Student: The target is the Halobacterial output domain-containing protein from Natrialbaceae: MADSEQTEKQYHAASSVDLLSALSALDIEFLTVSDQRVLIIYARSILNVDVNTGDIQSADALEVTVLDHDPSGGINHPHGLITRVIDQIDETAGSDLSPVS

The starting binder is: MSVREFFDLIRRERGPTYARLFERAARRYRGSDSSGEEVDRAVRFFTRLAERLASARREGDTERVEQIIEALEDLAEVFGPEALERIRRELLQQ

This is the structural model for those sequences.
């Protein structure tokens, strides 16, 4: 299966990420579900972020899942949604988010 | 879409049990936060997830169904364990 069809991906952070601060700074719509889960709307699609290590204000490991992909938002593949939002978070937070293979 | 329109949609598509559960949860969420923006946001996410759940079920995408139910279960903890159990029973038995 091509990487573009991936609907979930795991990341590890070299320095803890404050997801709430990053999402707020990016003006990305989100809903905090728990200390370990936030739902976001990105490019008209819905993504789920689970924090596997830490919490949503100090995340060391996280998993991003595409729950609802709407291509009319301009991103044609689920994997593109994940990589783009992670790139923006990484740029804003100054974190070093890298995928876990 | 307003909160009332969302609950009417859920009632038509998912049955009265789901609509009552979500309405009760949304009122509890609003009361604890006292912010109308948080309630509106919660309704928006629930509406989109409920629509996606229905289509994922129709497509037979069992992995997606589980992922969406998991997100709804976590949200339902804000709304109480009774809502969670009803959501699990109704959704997993279809």
């Amino acid at each position: 299966m091509a990487d573009s069809e991936q609907t979930e991906k795991q990341y590890h952070a070299a320095s803890s990420v404050d997801l709430l601060s990053a999402l707020s700074a990016l003006d990305i719509e989100f809903l905090t579900v728990s200390d370990q889960r936030v739902l976001i709307i990105y490019a008209r699609s819905i993504l789920n972020v689970d924090v596997n290590t830490g919490d949503i204000q100090s995340a060391d490991a996280l998993e991003v899942t595409v729950l609802d992909h709407d291509p009319s938002g301009g991103i044609n593949h689920p994997h593109g949604l994940i990589t783009r939002v992670i790139d923006q978070i990484d740029e804003t937070a100054g974190s070093d988010l890298s995928p876990v293979s | 879409m307003s909160v009332r329109e969302f609950f009417d949609l859920i009632r038509r598509e998912r049955g009265p049990t789901y609509a009552r559960l979500f309405e009760r949860a949304a009122r509890r969420y609003r009361g604890s936060d006292s912010s109308g923006e948080e309630v509106d946001r919660a309704v928006r996410f629930f509406t989109r997830l409920a629509e996606r759940l229905a289509s994922a079920r129709r497509e037979g995408d069992t992995e997606r169904v589980e992922q969406i139910i998991e997100a709804l279960e976590d949200l339902a903890e804000v709304f109480g364990p009774e809502a969670l159990e009803r959501i699990r029973r109704e959704l997993l038995q279809q």

Tutor: All the structures and outcomes here are a model's predictions, plausible but not verified by measurement.

Student: In the first round, do the binder mutations R41W, F45V and R52Y loosen its hold on the target?

Tutor: Yes, the predicted hold is weaker. Neither this variant nor the start has a reliable placement on the target, so contacts cannot explain why. The start remains the working design.

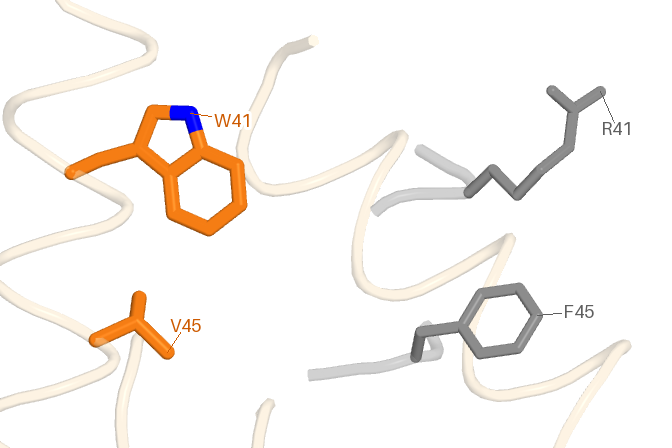
F45V and R41W, with old side chains gray and new ones orange; target residues, blue in the close-ups, are too distant to be drawn here. Here and below, any dashes link polar atoms that lie close in one sampled model; some don't hold up in repeat predictions, and the text doesn't count them.

Student: Do Y29A and A71D sacrifice binding strength?

Tutor: Yes, predicted strength falls. They remove an aromatic ring from helix 2 and add a charge to helix 4, but the placement stays too uncertain to interpret.

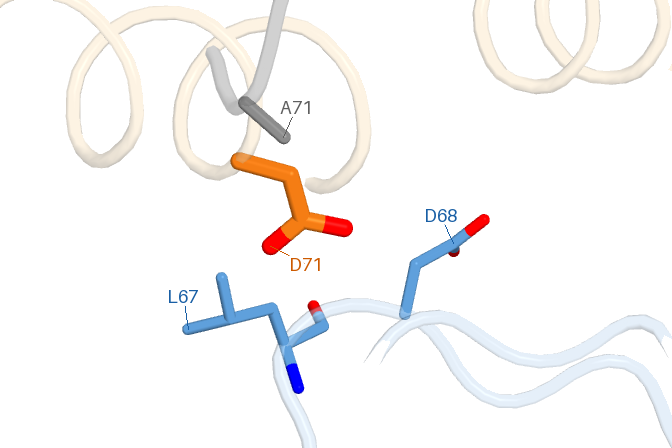
A71D with target L67 and D68.

Student: Suppose R41K and L75I are present. Is it a poorer binder?

Tutor: No, it is predicted to be far better, and a definite binding mode appears. K41, on helix 3, lies against target E29 and hydrogen-bonds to the backbone of target F30. I75, on helix 4, meets target L31 and L39, greasy strand residues that suit isoleucine. Either mutation could be responsible, and both enter the working design.

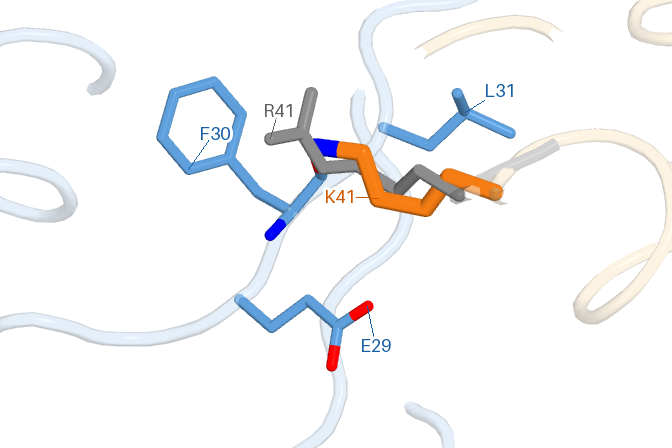
R41K with target E29, F30 and L31.

Student: Is the variant with A71F and R88A going to bind worse?

Tutor: Yes, far worse in the prediction, with no dependable placement. A71 sits against target L39, while R88, on helix 5, has no lasting contact. I suspect the ring crowds a spot that fits a methyl group.

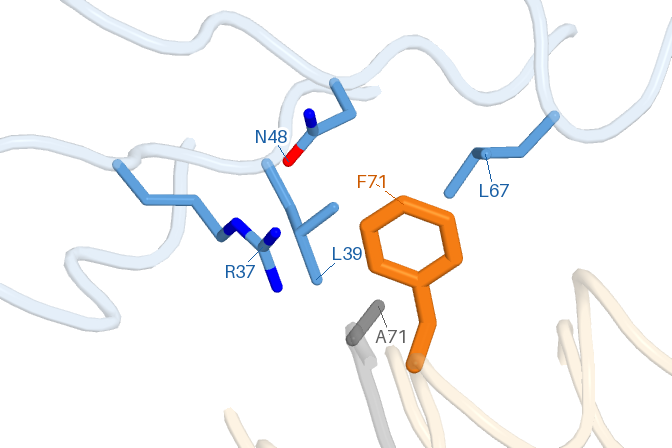
A71F with target R37, L39, N48 and L67.

Student: After F45E and R48E, does it bind worse than the working design?

Tutor: Yes, it is expected to bind much worse, and its position becomes uncertain. On helix 3, F45 covers target L31, L39, I40, I41 and I46, an oily patch unsuited to charge. R48 touches target I46, hydrogen-bonds to the backbone of target R44 and forms a salt bridge with target D68, which glutamate would probably repel.

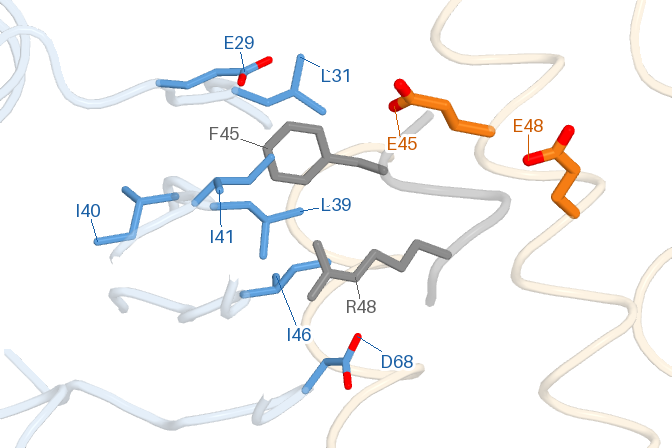
F45E and R48E with target residues including L31, L39, I41, I46 and D68.

Student: Do R48W and F79W weaken the hold?

Tutor: Yes, sharply, according to the model, which no longer settles on a placement. Tryptophan cannot replace R48's salt bridge, and it may be too bulky where the loop residue F79 meets target L31.

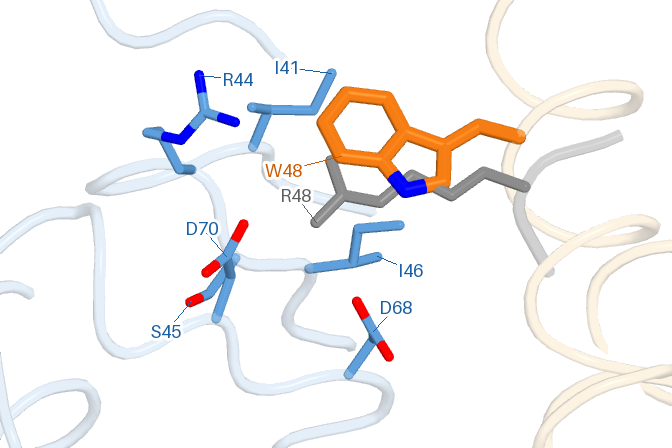
R48W with target R44, I46 and D68.

Student: Do F45Y and A71M cost binding strength?

Tutor: Yes, computed strength drops. Y45 keeps the same hydrophobic neighbors, and M71 reaches beyond target L39 to R37, N48 and L67. But binder A42 and I75 lose target L31, and binder R64 loses its packing against target L67. The added bulk may disturb how the helices sit, so the working design stands.

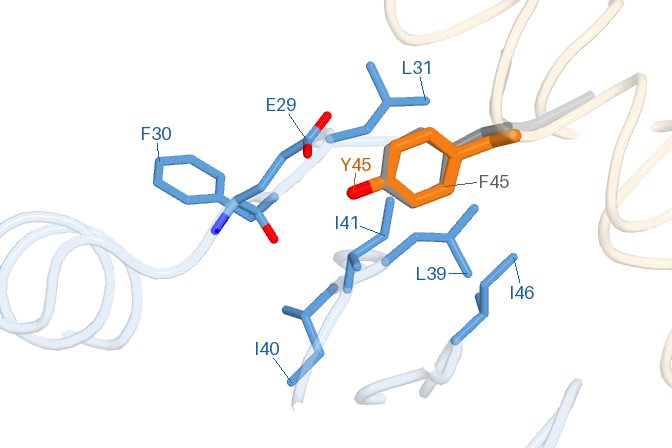
F45Y with target L31, L39, I40, I41 and I46.

Student: Suppose it carries K41Y and R64Q. Is it poorer?

Tutor: Yes, far poorer in the model, with no clear binding mode. Besides replacing the lysine beside target E29, this removes R64 from helix 4, where it hydrogen-bonds to target T7 and the V66 backbone and rests on target L67. Either loss could matter.

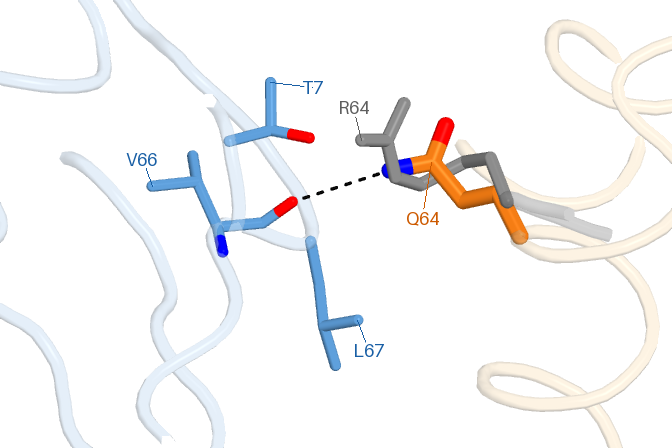
R64Q with target T7, V66 and L67.

Student: Will the variant with E13N, A19P and F79L bind worse?

Tutor: No, it is predicted to bind better, and all three join the working design. Positions 13 and 19, on helices 1 and 2, make no persistent target contact before or after, and L79 gives up F79's contact with target L31. The contacts don't explain this gain.

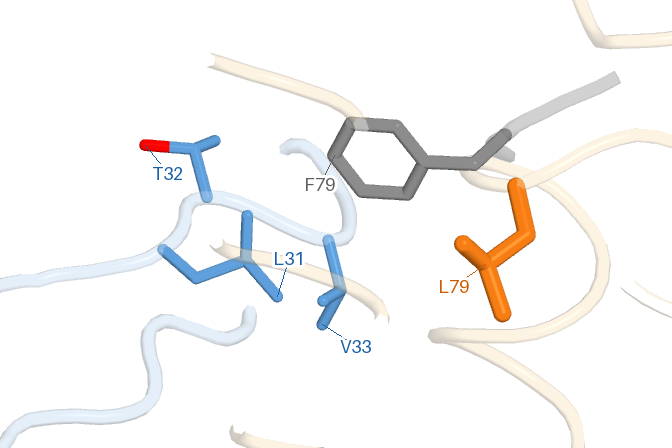
F79L with target L31, T32 and V33.

Student: With K41V, R48F and I68A, is it worse than the working design?

Tutor: Yes, predicted binding is far worse, and the placement turns unreliable. I68 only grazes target L67, so the likelier cause is losing the positive charges of K41 and R48 near target E29 and D68.

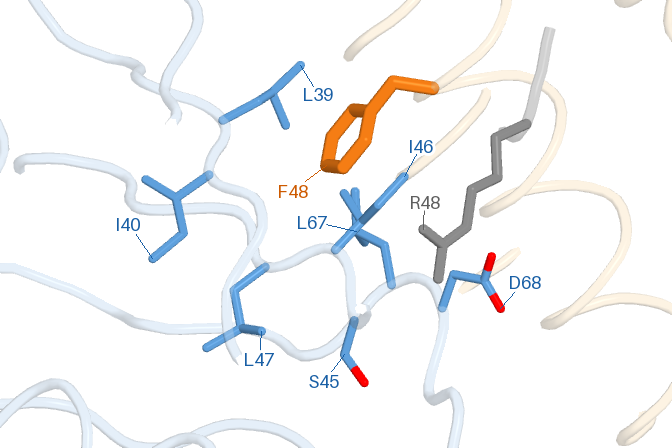
R48F with target I46, L67 and D68.

Student: Do E38Y and F45I reduce the hold?

Tutor: No, the modelled hold becomes firmer. On helix 3, E38 hardly reaches target L31, whereas Y38 lies against it and hydrogen-bonds to the backbone of target T32, offering both a ring and a polar group. I45 covers less than F45 but keeps target L31 and I41. Binder Y29 also gains packing against target T32, V33 and S34. The credit cannot be divided, and both mutations are kept.

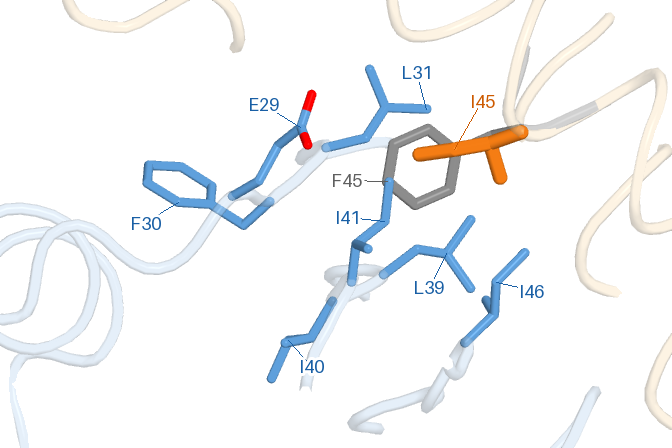
F45I with target L31, L39 and I41.

Student: Do T47G and D74I sacrifice strength?

Tutor: Yes, a great deal of predicted strength. D74, on helix 4, touches target V33 and forms a salt bridge with target R37. I74 meets target N48 and L67 instead, while binder I68 and I75 lose target L67 and L31, respectively. Position 47 makes no stable contact, though glycine could loosen helix 3.

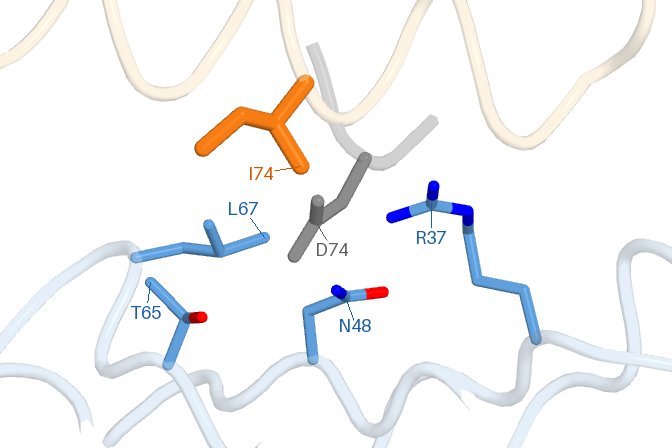
D74I with target R37, N48, T65 and L67.

Student: Suppose V3I and Q67I are present. Is the binder poorer?

Tutor: No, it is expected to be about as good. Position 3 stays out of contact. On helix 4, Q67 hydrogen-bonds to target E8, while I67 packs against target N48, T65 and L67, perhaps an even trade. The working design is unchanged.

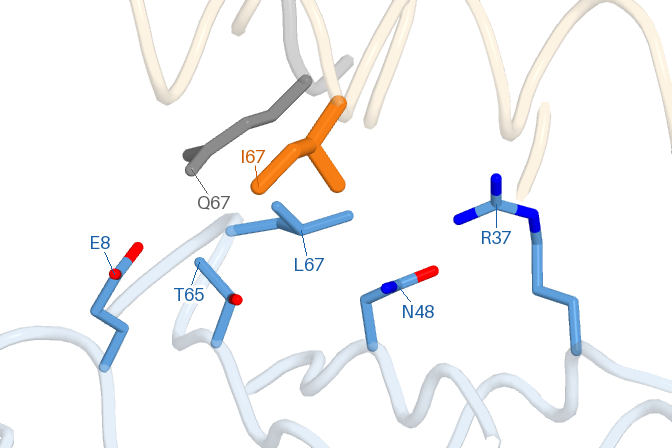
Q67I with target E8, N48, T65 and L67.

Student: Is the variant with L72I and D74T going to bind worse?

Tutor: Yes, far worse by prediction. Position 72 has no regular target partner either way, but T74 loses target V33 and R37. The binder shifts, gaining a salt bridge from its R52 to target D70 while its Y29 loses hydrogen bonds to target D35. The missing aspartate may have anchored it.

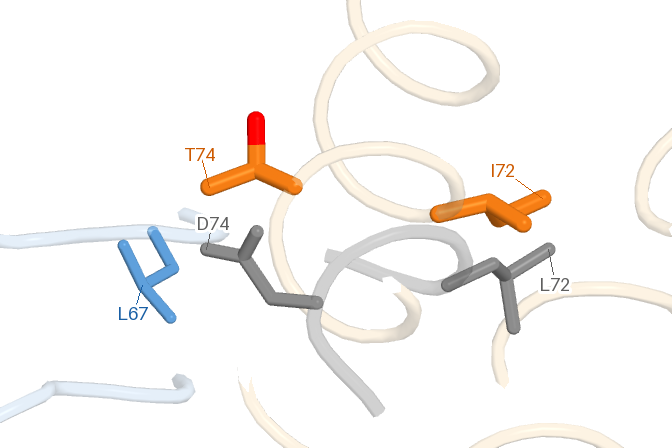
D74T and L72I with target L67.

Student: After A42E and I68L, does it bind worse than the working design?

Tutor: Yes, the model has it binding much worse. Position 42, on helix 3, still touches target L31, and position 68 still touches target L67, but binder Y29 loses its packing along target T32, V33 and S34. A larger, charged residue against leucine may push that side away.

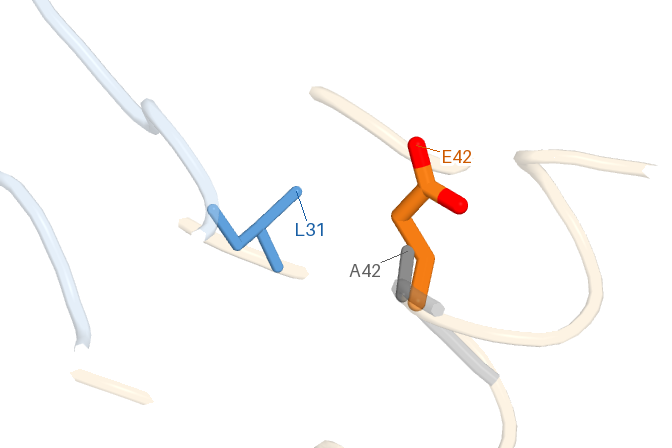
A42E with target L31.

Student: Do R48I and D74L loosen the hold?

Tutor: Yes, the predicted hold is greatly reduced. I48 still touches target I46 and D68, and L74 still touches target V33 and R37, but both salt bridges vanish, along with R48's backbone hydrogen bond. Packing alone apparently cannot replace them.

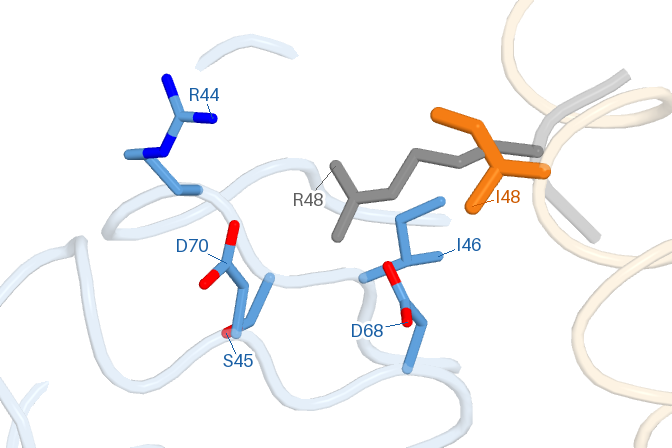
R48I with target R44, I46 and D68.

Student: Which design is best overall?

Tutor: The working design with E13N, A19P, E38Y, R41K, F45I, L75I and F79L, predicted to bind far better than the start: MSVREFFDLIRRNRGPTYPRLFERAARRYRGSDSSGEYVDKAVRIFTRLAERLASARREGDTERVEQIIEALEDIAEVLGPEALERIRRELLQQ

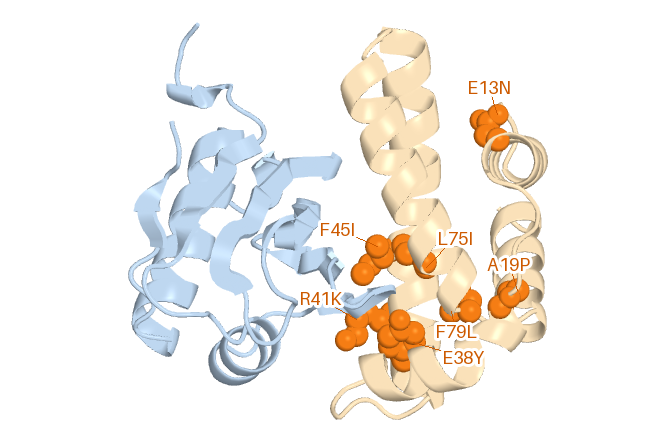
The final complex, with the target pale blue, the binder pale orange and side chains that differ from the start as orange spheres.

Student: What does this target want from a binder?

Tutor: The predictions favor helices 3 and 4 laid across its strands, with a hydrophobic center. Binder A42, I45, L49, I68, A71, I75 and V78 cover target L31, V33, L39, I41, I46 and L67. At the edge, binder Y29 and Y38 combine packing with hydrogen bonds to target D35 and T32, respectively, and binder K41 bonds to the target F30 backbone. Complementary charges surround this center: binder R44 pairs with target E29, binder R48 with target D68, and binder E70 and D74 with target R37. Binder position 67 seems to accept either glutamine or isoleucine.

The predictions disfavor replacing R48 or D74, putting charge at 42 or 45, and enlarging A71. Those mutations always come with others, so each warning is an inference.